# Fitting a nanobody to the strands and helix of PduA

This site on the bacterial propanediol utilization protein PduA posed a mixed chemical problem. Nonpolar side chains from its strands and a helix lay among charged residues and exposed backbone groups. A binder had to cover the greasy surface while giving any polar group it buried a replacement for water.

The target sequence was: MSDVSELRGSALGFVETQGKTAATLAADAMVKAANVRLVTMQQPGGGIITVIVRGDVGAVKAAVDAGEAAAKVVGKVRSAHVIPRPHDDVEDLLERPPVR

The starting nanobody was: EVQLVESGGGVVQPGGSLRLSCAASGFTLSEYAMYWYRQAAGIERELIAYIFGETFTLYVDSVKGRFTISRDNSENTMYLQMNSLRAEDTGLYYCARDESPLNSDDTEPPYELHWGQGTLVTVSS

Every structure and outcome here was computed, and nothing was measured. Numbering runs sequentially along each chain, without an antibody scheme. At each step, a script made substitutions in the binder, starting from the best design so far, called the reference.

## CDR3 at the strand edge

Step 1 combined N103D with T107P, and predicted affinity was essentially unchanged, so the starting design remained the reference. Like asparagine, D103 hydrogen-bonded to target K61 and the backbone of target V82, and it also bonded to and rested against target H81. Proline lost the threonine's contact with target V57. Gain and loss may have cancelled.

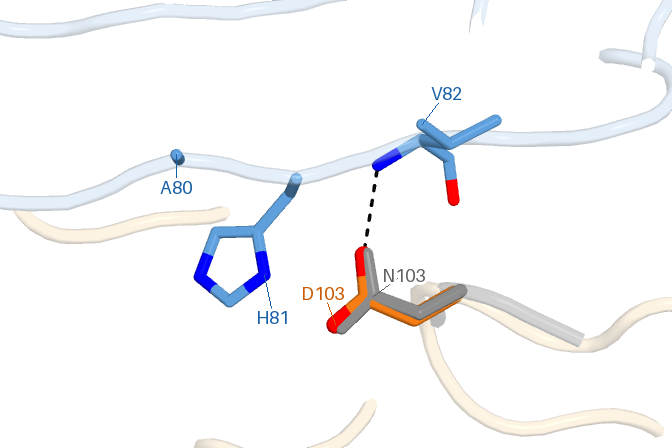
N103D is shown with the old side chain in gray, the new one in orange and target A80, H81 and V82 in blue. The close-ups each come from a single predicted structure, whose polar contacts are dashed; the text follows the consensus of the predictions, so the two can differ.

## The nonpolar faces of the helix and sheet

In step 2, Y35V and D106V gave a far poorer predicted binder. Y35 in CDR1 had lain against target H87 and V90, whereas binder D106 had only grazed target P84 and R85. The variant could not be placed reliably. Valine may have been too short to replace the ring, though the two effects were not separated.

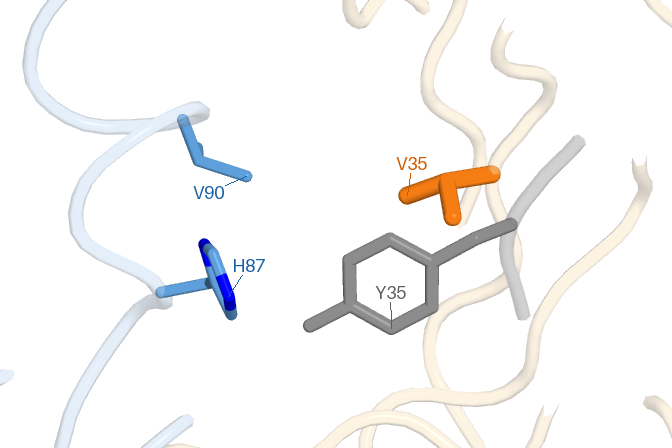
Y35V is shown beside target H87 and V90.

Step 3, F56W with N103L, was strongly disfavored by the calculation. Binder F56 had covered target F14, Q42 and I52, and no dependable binding geometry emerged after the change. Tryptophan might have crowded that patch, while leucine could not make the asparagine's side-chain hydrogen bond to the backbone of target V82.

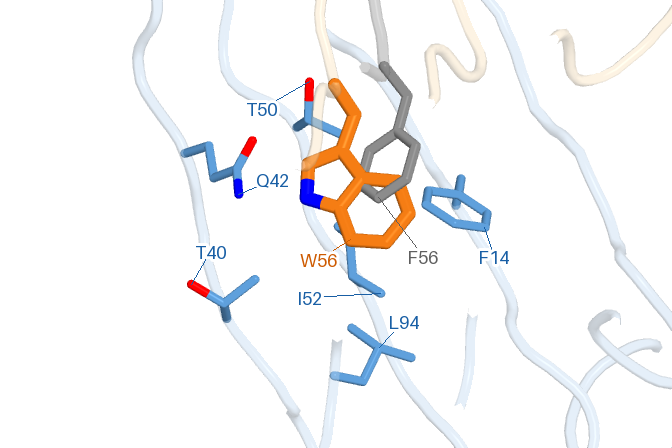
F56W is shown among target F14, Q42, T50 and I52.

With Y50K and L58V in step 4, predicted affinity fell steeply. Both original residues had leaned on the target helix, Y50 on its V90 and L58 on its L93 and L94. The new contacts were uncertain, but adding a charge and shortening a leucine plausibly spoiled this nonpolar seam.

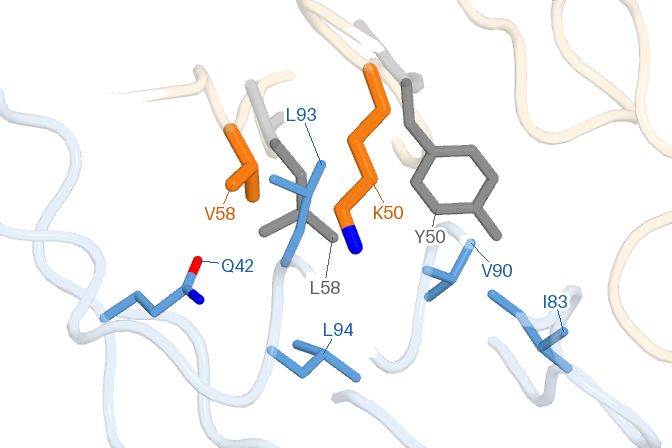
L58V and Y50K are shown near target V90, L93 and L94.

## CDR2 over the sheet

Step 5 paired F56Q with N103D, and predicted affinity rose, making this the new reference. Q56 exchanged the ring's contacts for packing and a hydrogen bond with target T50, while D103 again engaged target H81. Nearby, binder E54 gained a backbone hydrogen bond to target E16, and binder T55 stopped packing against that residue. Either substitution could have supplied the benefit.

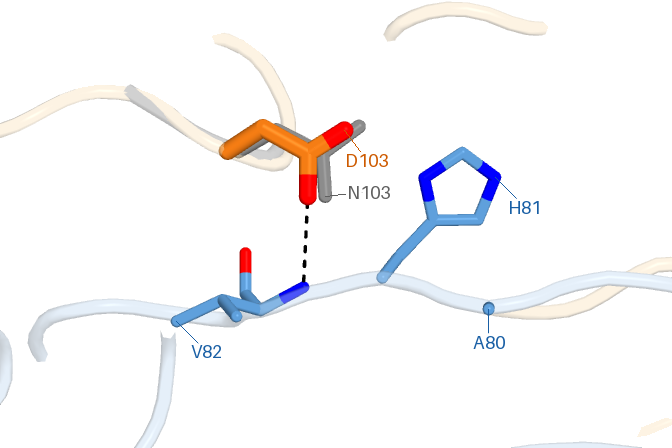
N103D is shown alongside target A80, H81 and V82.

A33G and Q56F, in step 6, were predicted to be damaging. The restored phenylalanine met target Q42 and I52 but gave up the bond to target T50. Binder position 33 had no lasting target contact in either form. Glutamine may have suited this version of CDR2 better, or glycine may have loosened CDR1.

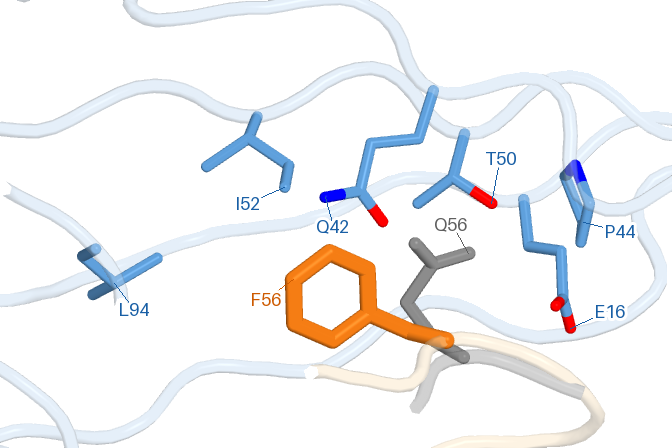
Q56F is shown with target Q42, T50 and I52.

Step 7 introduced F52A and T55R, and predicted affinity dropped sharply. Binder F52 had covered target F14 and I83, while T55 had hydrogen-bonded to target E16 and touched target I48. No trustworthy arrangement was found for the variant. With glutamine at binder position 56, removing F52 may have left too little nonpolar cover over the sheet.

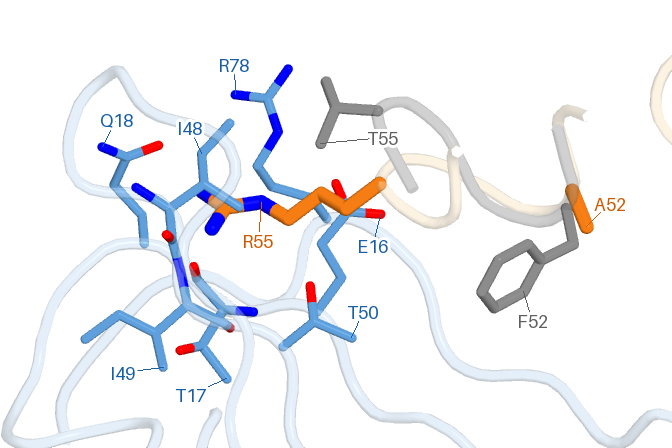
F52A and T55R are overlaid on the earlier design's pose, near target E16, I48 and R78.

Step 8, Q56T with D103T, produced a much poorer predicted binder whose placement was uncertain. Q56 had bonded to target T50, and D103 to target H81 and V82. Threonine is also polar, but it branches close to the backbone and may have lacked the reach or geometry for those bonds.

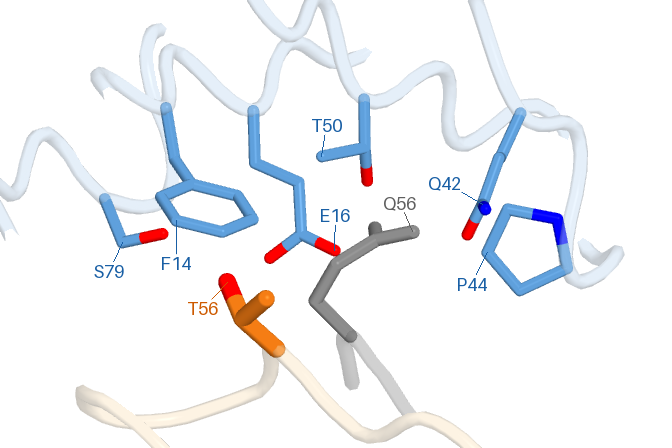
Q56T is shown near target F14, E16, Q42 and T50.

The calculation disfavored F52V and Y59F in step 9. V52 still met target F14 and I83 and added target H81, while binder position 59 only brushed target L93 before and after. The contacts did not explain the decline.

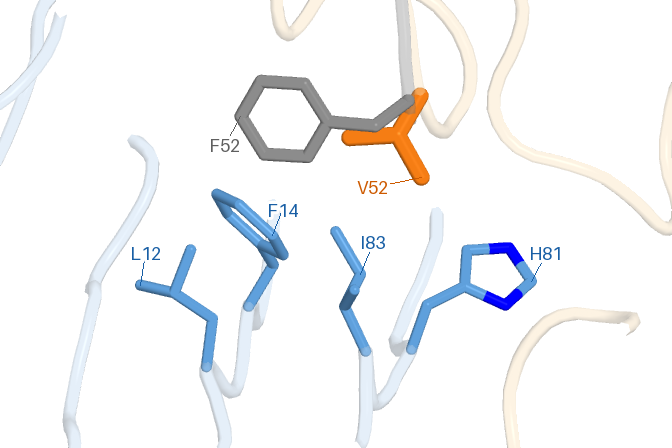
F52V is shown against target L12, F14, H81 and I83.

Step 10 brought together F52A, Q56F and S100E, which were predicted to be advantageous and were all carried forward. A52 kept contact with target F14 but lost target I83. F56 now spread across target L12, F14, Q42 and I52, with a backbone hydrogen bond to target E16. Binder position 100 made no persistent contact either way.

Both F52A and Q56F had appeared in disfavored variants, so context seemed to matter. One reading was that a small residue at 52 let the ring at 56 settle onto the sheet, although a contribution from S100E could not be excluded.

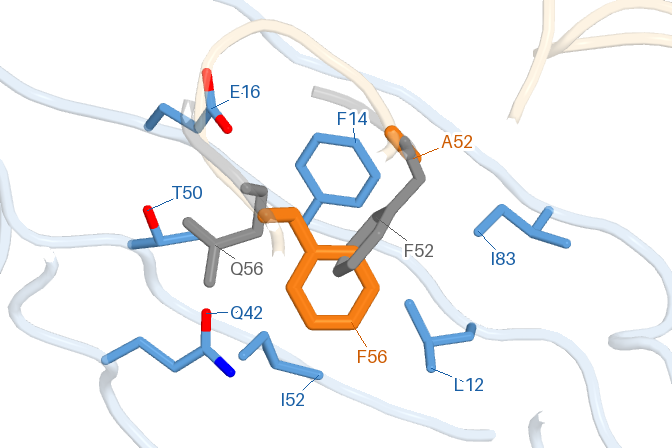
Q56F and F52A are shown over target L12, F14, Q42, I52 and I83.

## The borders of the nonpolar patch

In step 11, T55V and D103N lowered predicted affinity. Valine packed against target E16, P44 and I48 but lacked the hydroxyl that had bonded to that glutamate. N103 kept the hydrogen bonds to target H81 and V82 and gained a backbone bond to target K61, yet no longer packed against the histidine. Either loss might have been responsible.

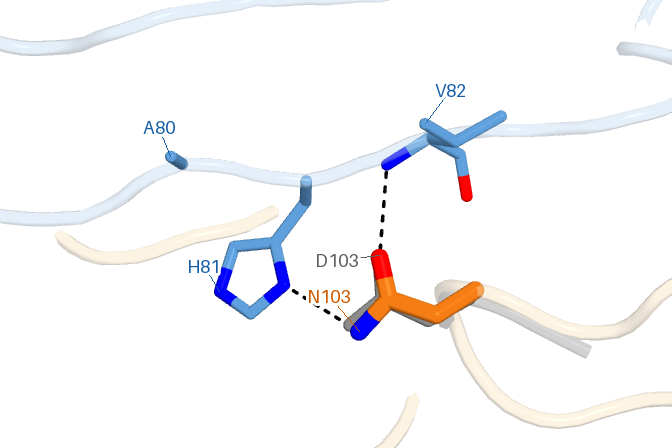
D103N is shown next to target A80, H81 and V82.

Step 12 tested G53D, L58Y and P109L, a set predicted to be severely damaging. No reliable complex emerged, leaving only the old contacts as clues. G53 had sat near target E16, where aspartate could be repelled. L58 had fitted against target L93 and L94, where tyrosine could be too bulky. P109 had rested on target R85 and may also have stiffened CDR3.

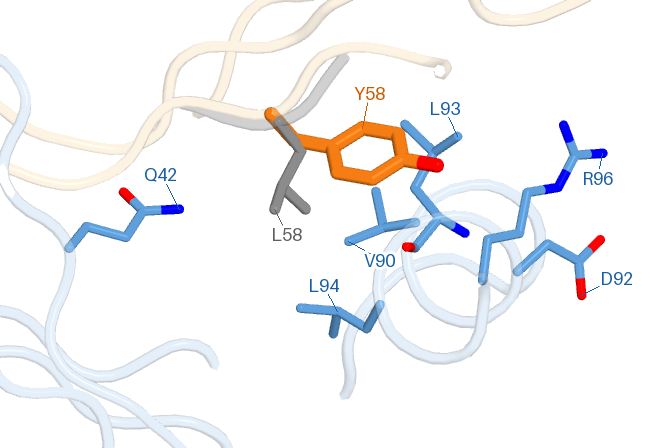
L58Y is overlaid on the earlier design's pose, beside target V90, L93 and L94.

T55R and Y111H gave a better predicted binder in step 13, and it became the reference. R55 lost the threonine's side-chain bond to target E16, kept the backbone bond, and lay along target I48 as well as P44. H111 just grazed target H87, whereas tyrosine had made no lasting contact in the previous reference.

Arginine's long stem and positive tip plausibly suited a nonpolar rim beside an acid, though its effect was not isolated. F52A and T55R, the pair from step 7, were now present in a favored design, this time alongside binder F56.

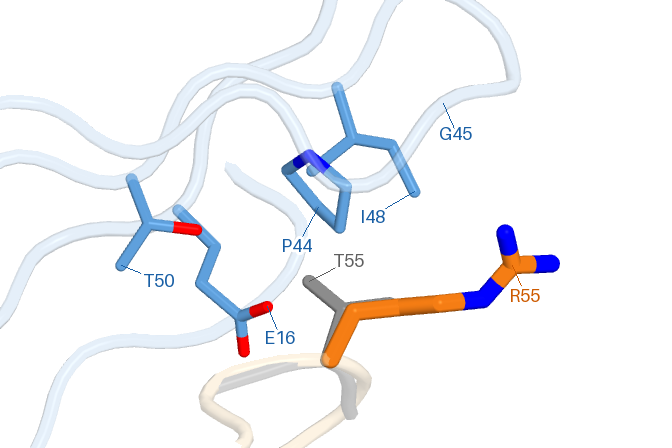
T55R is shown with target E16, P44, G45 and I48.

## CDR3 along the strand and its neighbors

Step 14 combined T57Y, D103F and P109Y, and predicted affinity fell a long way. F103 had no stable contact, abandoning target H81 and V82, and binder P110 lost target H87. There were gains too: Y57 reached target P44, Y109 bonded to target D88, and binder R55 bonded to the backbone of target G45. These apparently could not offset the lost hydrogen bonds at the strand edge.

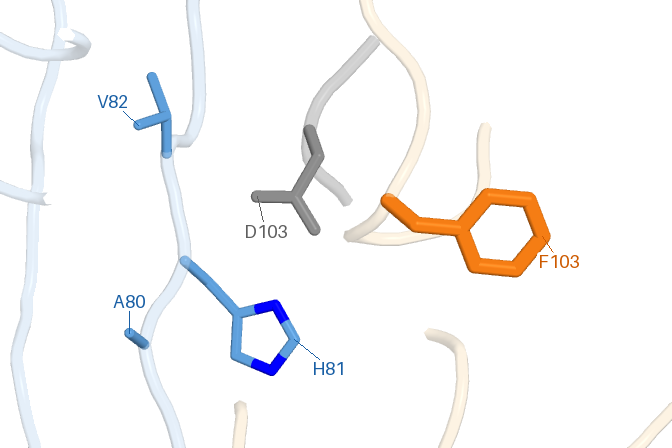
D103F is shown near target A80, H81 and V82.

D105W and T107D, in step 15, were predicted to be tolerated without clear benefit, so the reference stood. W105 traded a salt bridge with target K61 for packing on target V57, G58 and K61, while position 107 shifted from target V57 to P84. Binder D103 and S104 gained backbone bonds to the same lysine, but binder T57 lost its bond to target Q42 and P110 left target R85. The exchanges seemed to balance.

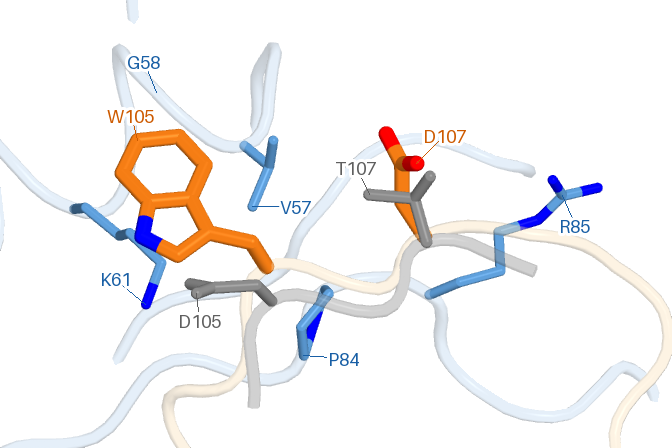
D105W and T107D are shown among target V57, G58, K61 and P84.

Step 16, D103I with H111S, was heavily disfavored. Neither new residue held a steady contact, and binder P110 again lost target R85. Because H111 had only skimmed the target, the likelier cause was the loss of the aspartate's bonds to target H81 and V82. Even the backbone-to-backbone bond disappeared, suggesting that the side chain had helped position the loop.

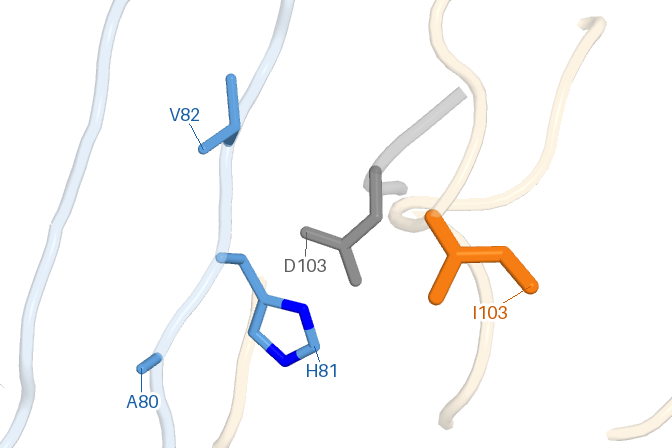
D103I is shown beside target A80, H81 and V82.

## The polar contacts of CDR2

With E54Q, F56V and D106Y in step 17, predicted affinity fell sharply. Neutral Q54 retained the backbone bond to target E16 but lost the salt bridge and packing with target R78. V56 touched target F14, E16 and T50, no longer reaching target L12, Q42 or I52. Y106 gained packing on target R85, seemingly too little to compensate for the missing charge and ring.

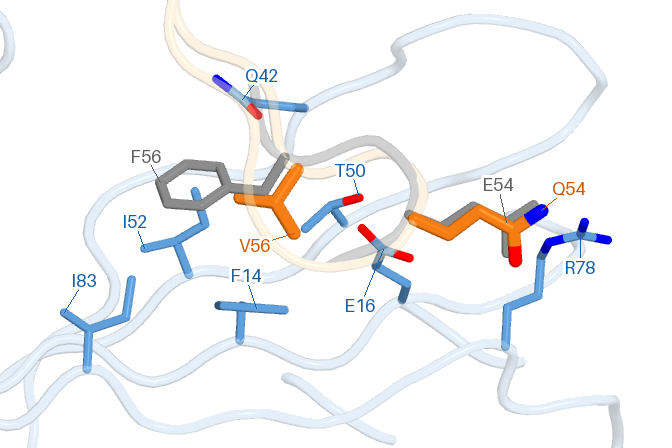
F56V and E54Q are shown with target F14, E16, I52 and R78.

Step 18 paired R55I with T57H and yielded a far poorer predicted binder. I55 preserved the backbone bond to target E16 and the contacts with target P44 and I48, but pressed a nonpolar side chain against the glutamate, as valine had in step 11. H57 lost the backbone hydrogen bond to target Q42. Either change could have contributed, though the contacts only partly explained so large a fall.

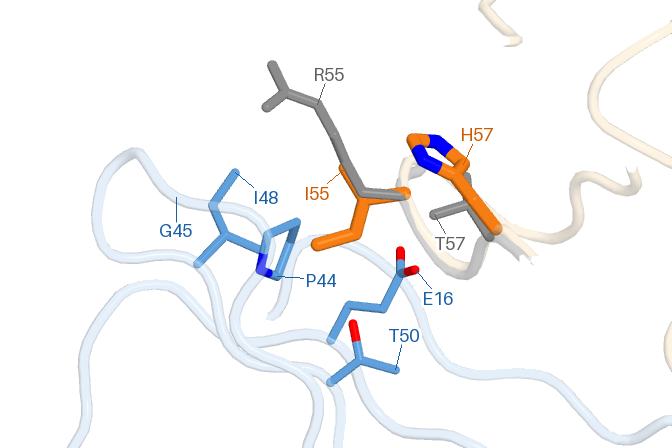
R55I and T57H are shown near target E16, P44 and I48.

## The whole interface

The reference from step 13 was the best design overall. It carried F52A, T55R, S100E, N103D and Y111H, had a confidently modelled interface, and was a far better predicted binder than the start.

Its sequence was: EVQLVESGGGVVQPGGSLRLSCAASGFTLSEYAMYWYRQAAGIERELIAYIAGERFTLYVDSVKGRFTISRDNSENTMYLQMNSLRAEDTGLYYCARDEEPLDSDDTEPPHELHWGQGTLVTVSS

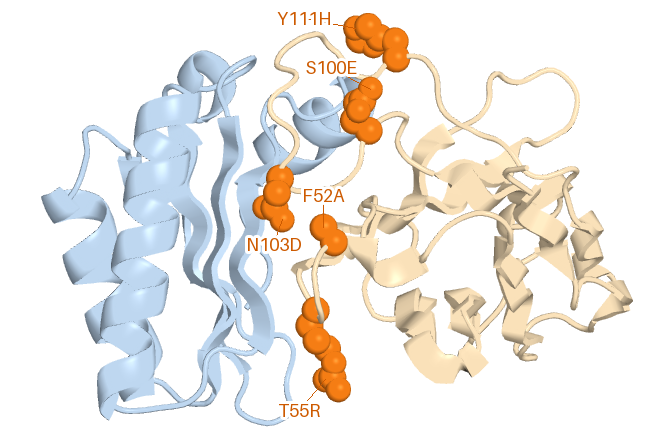
The final complex is shown with the target in pale blue, the binder in pale orange and the side chains that differ from the start as orange spheres.

Because substitutions always came in groups, the preferences at single positions remained inferences. In CDR2, the predictions favored phenylalanine at 56 over target L12, F14 and I52, paired with alanine at 52. Glutamine at 56 was favored only while 52 kept its ring. Around this core, they favored an acid at 54 facing target R78, arginine at 55 along target P44 and I48, and backbone bonds to target E16 and Q42.

In CDR3, they favored a short polar side chain at 103, preferably aspartate, that could bond to target H81 and the backbone of V82. Binder positions 105 and 107 appeared more permissive. Against the target helix, the favored designs all retained binder Y35, Y50 and L58.

The calculations argued against nonpolar residues at binder position 103, branched nonpolar residues at 55, and tryptophan, threonine or valine at 56. They also disfavored disturbing the contacts with the helix, or leaving both 52 and 56 without an aromatic ring to cover the target's sheet.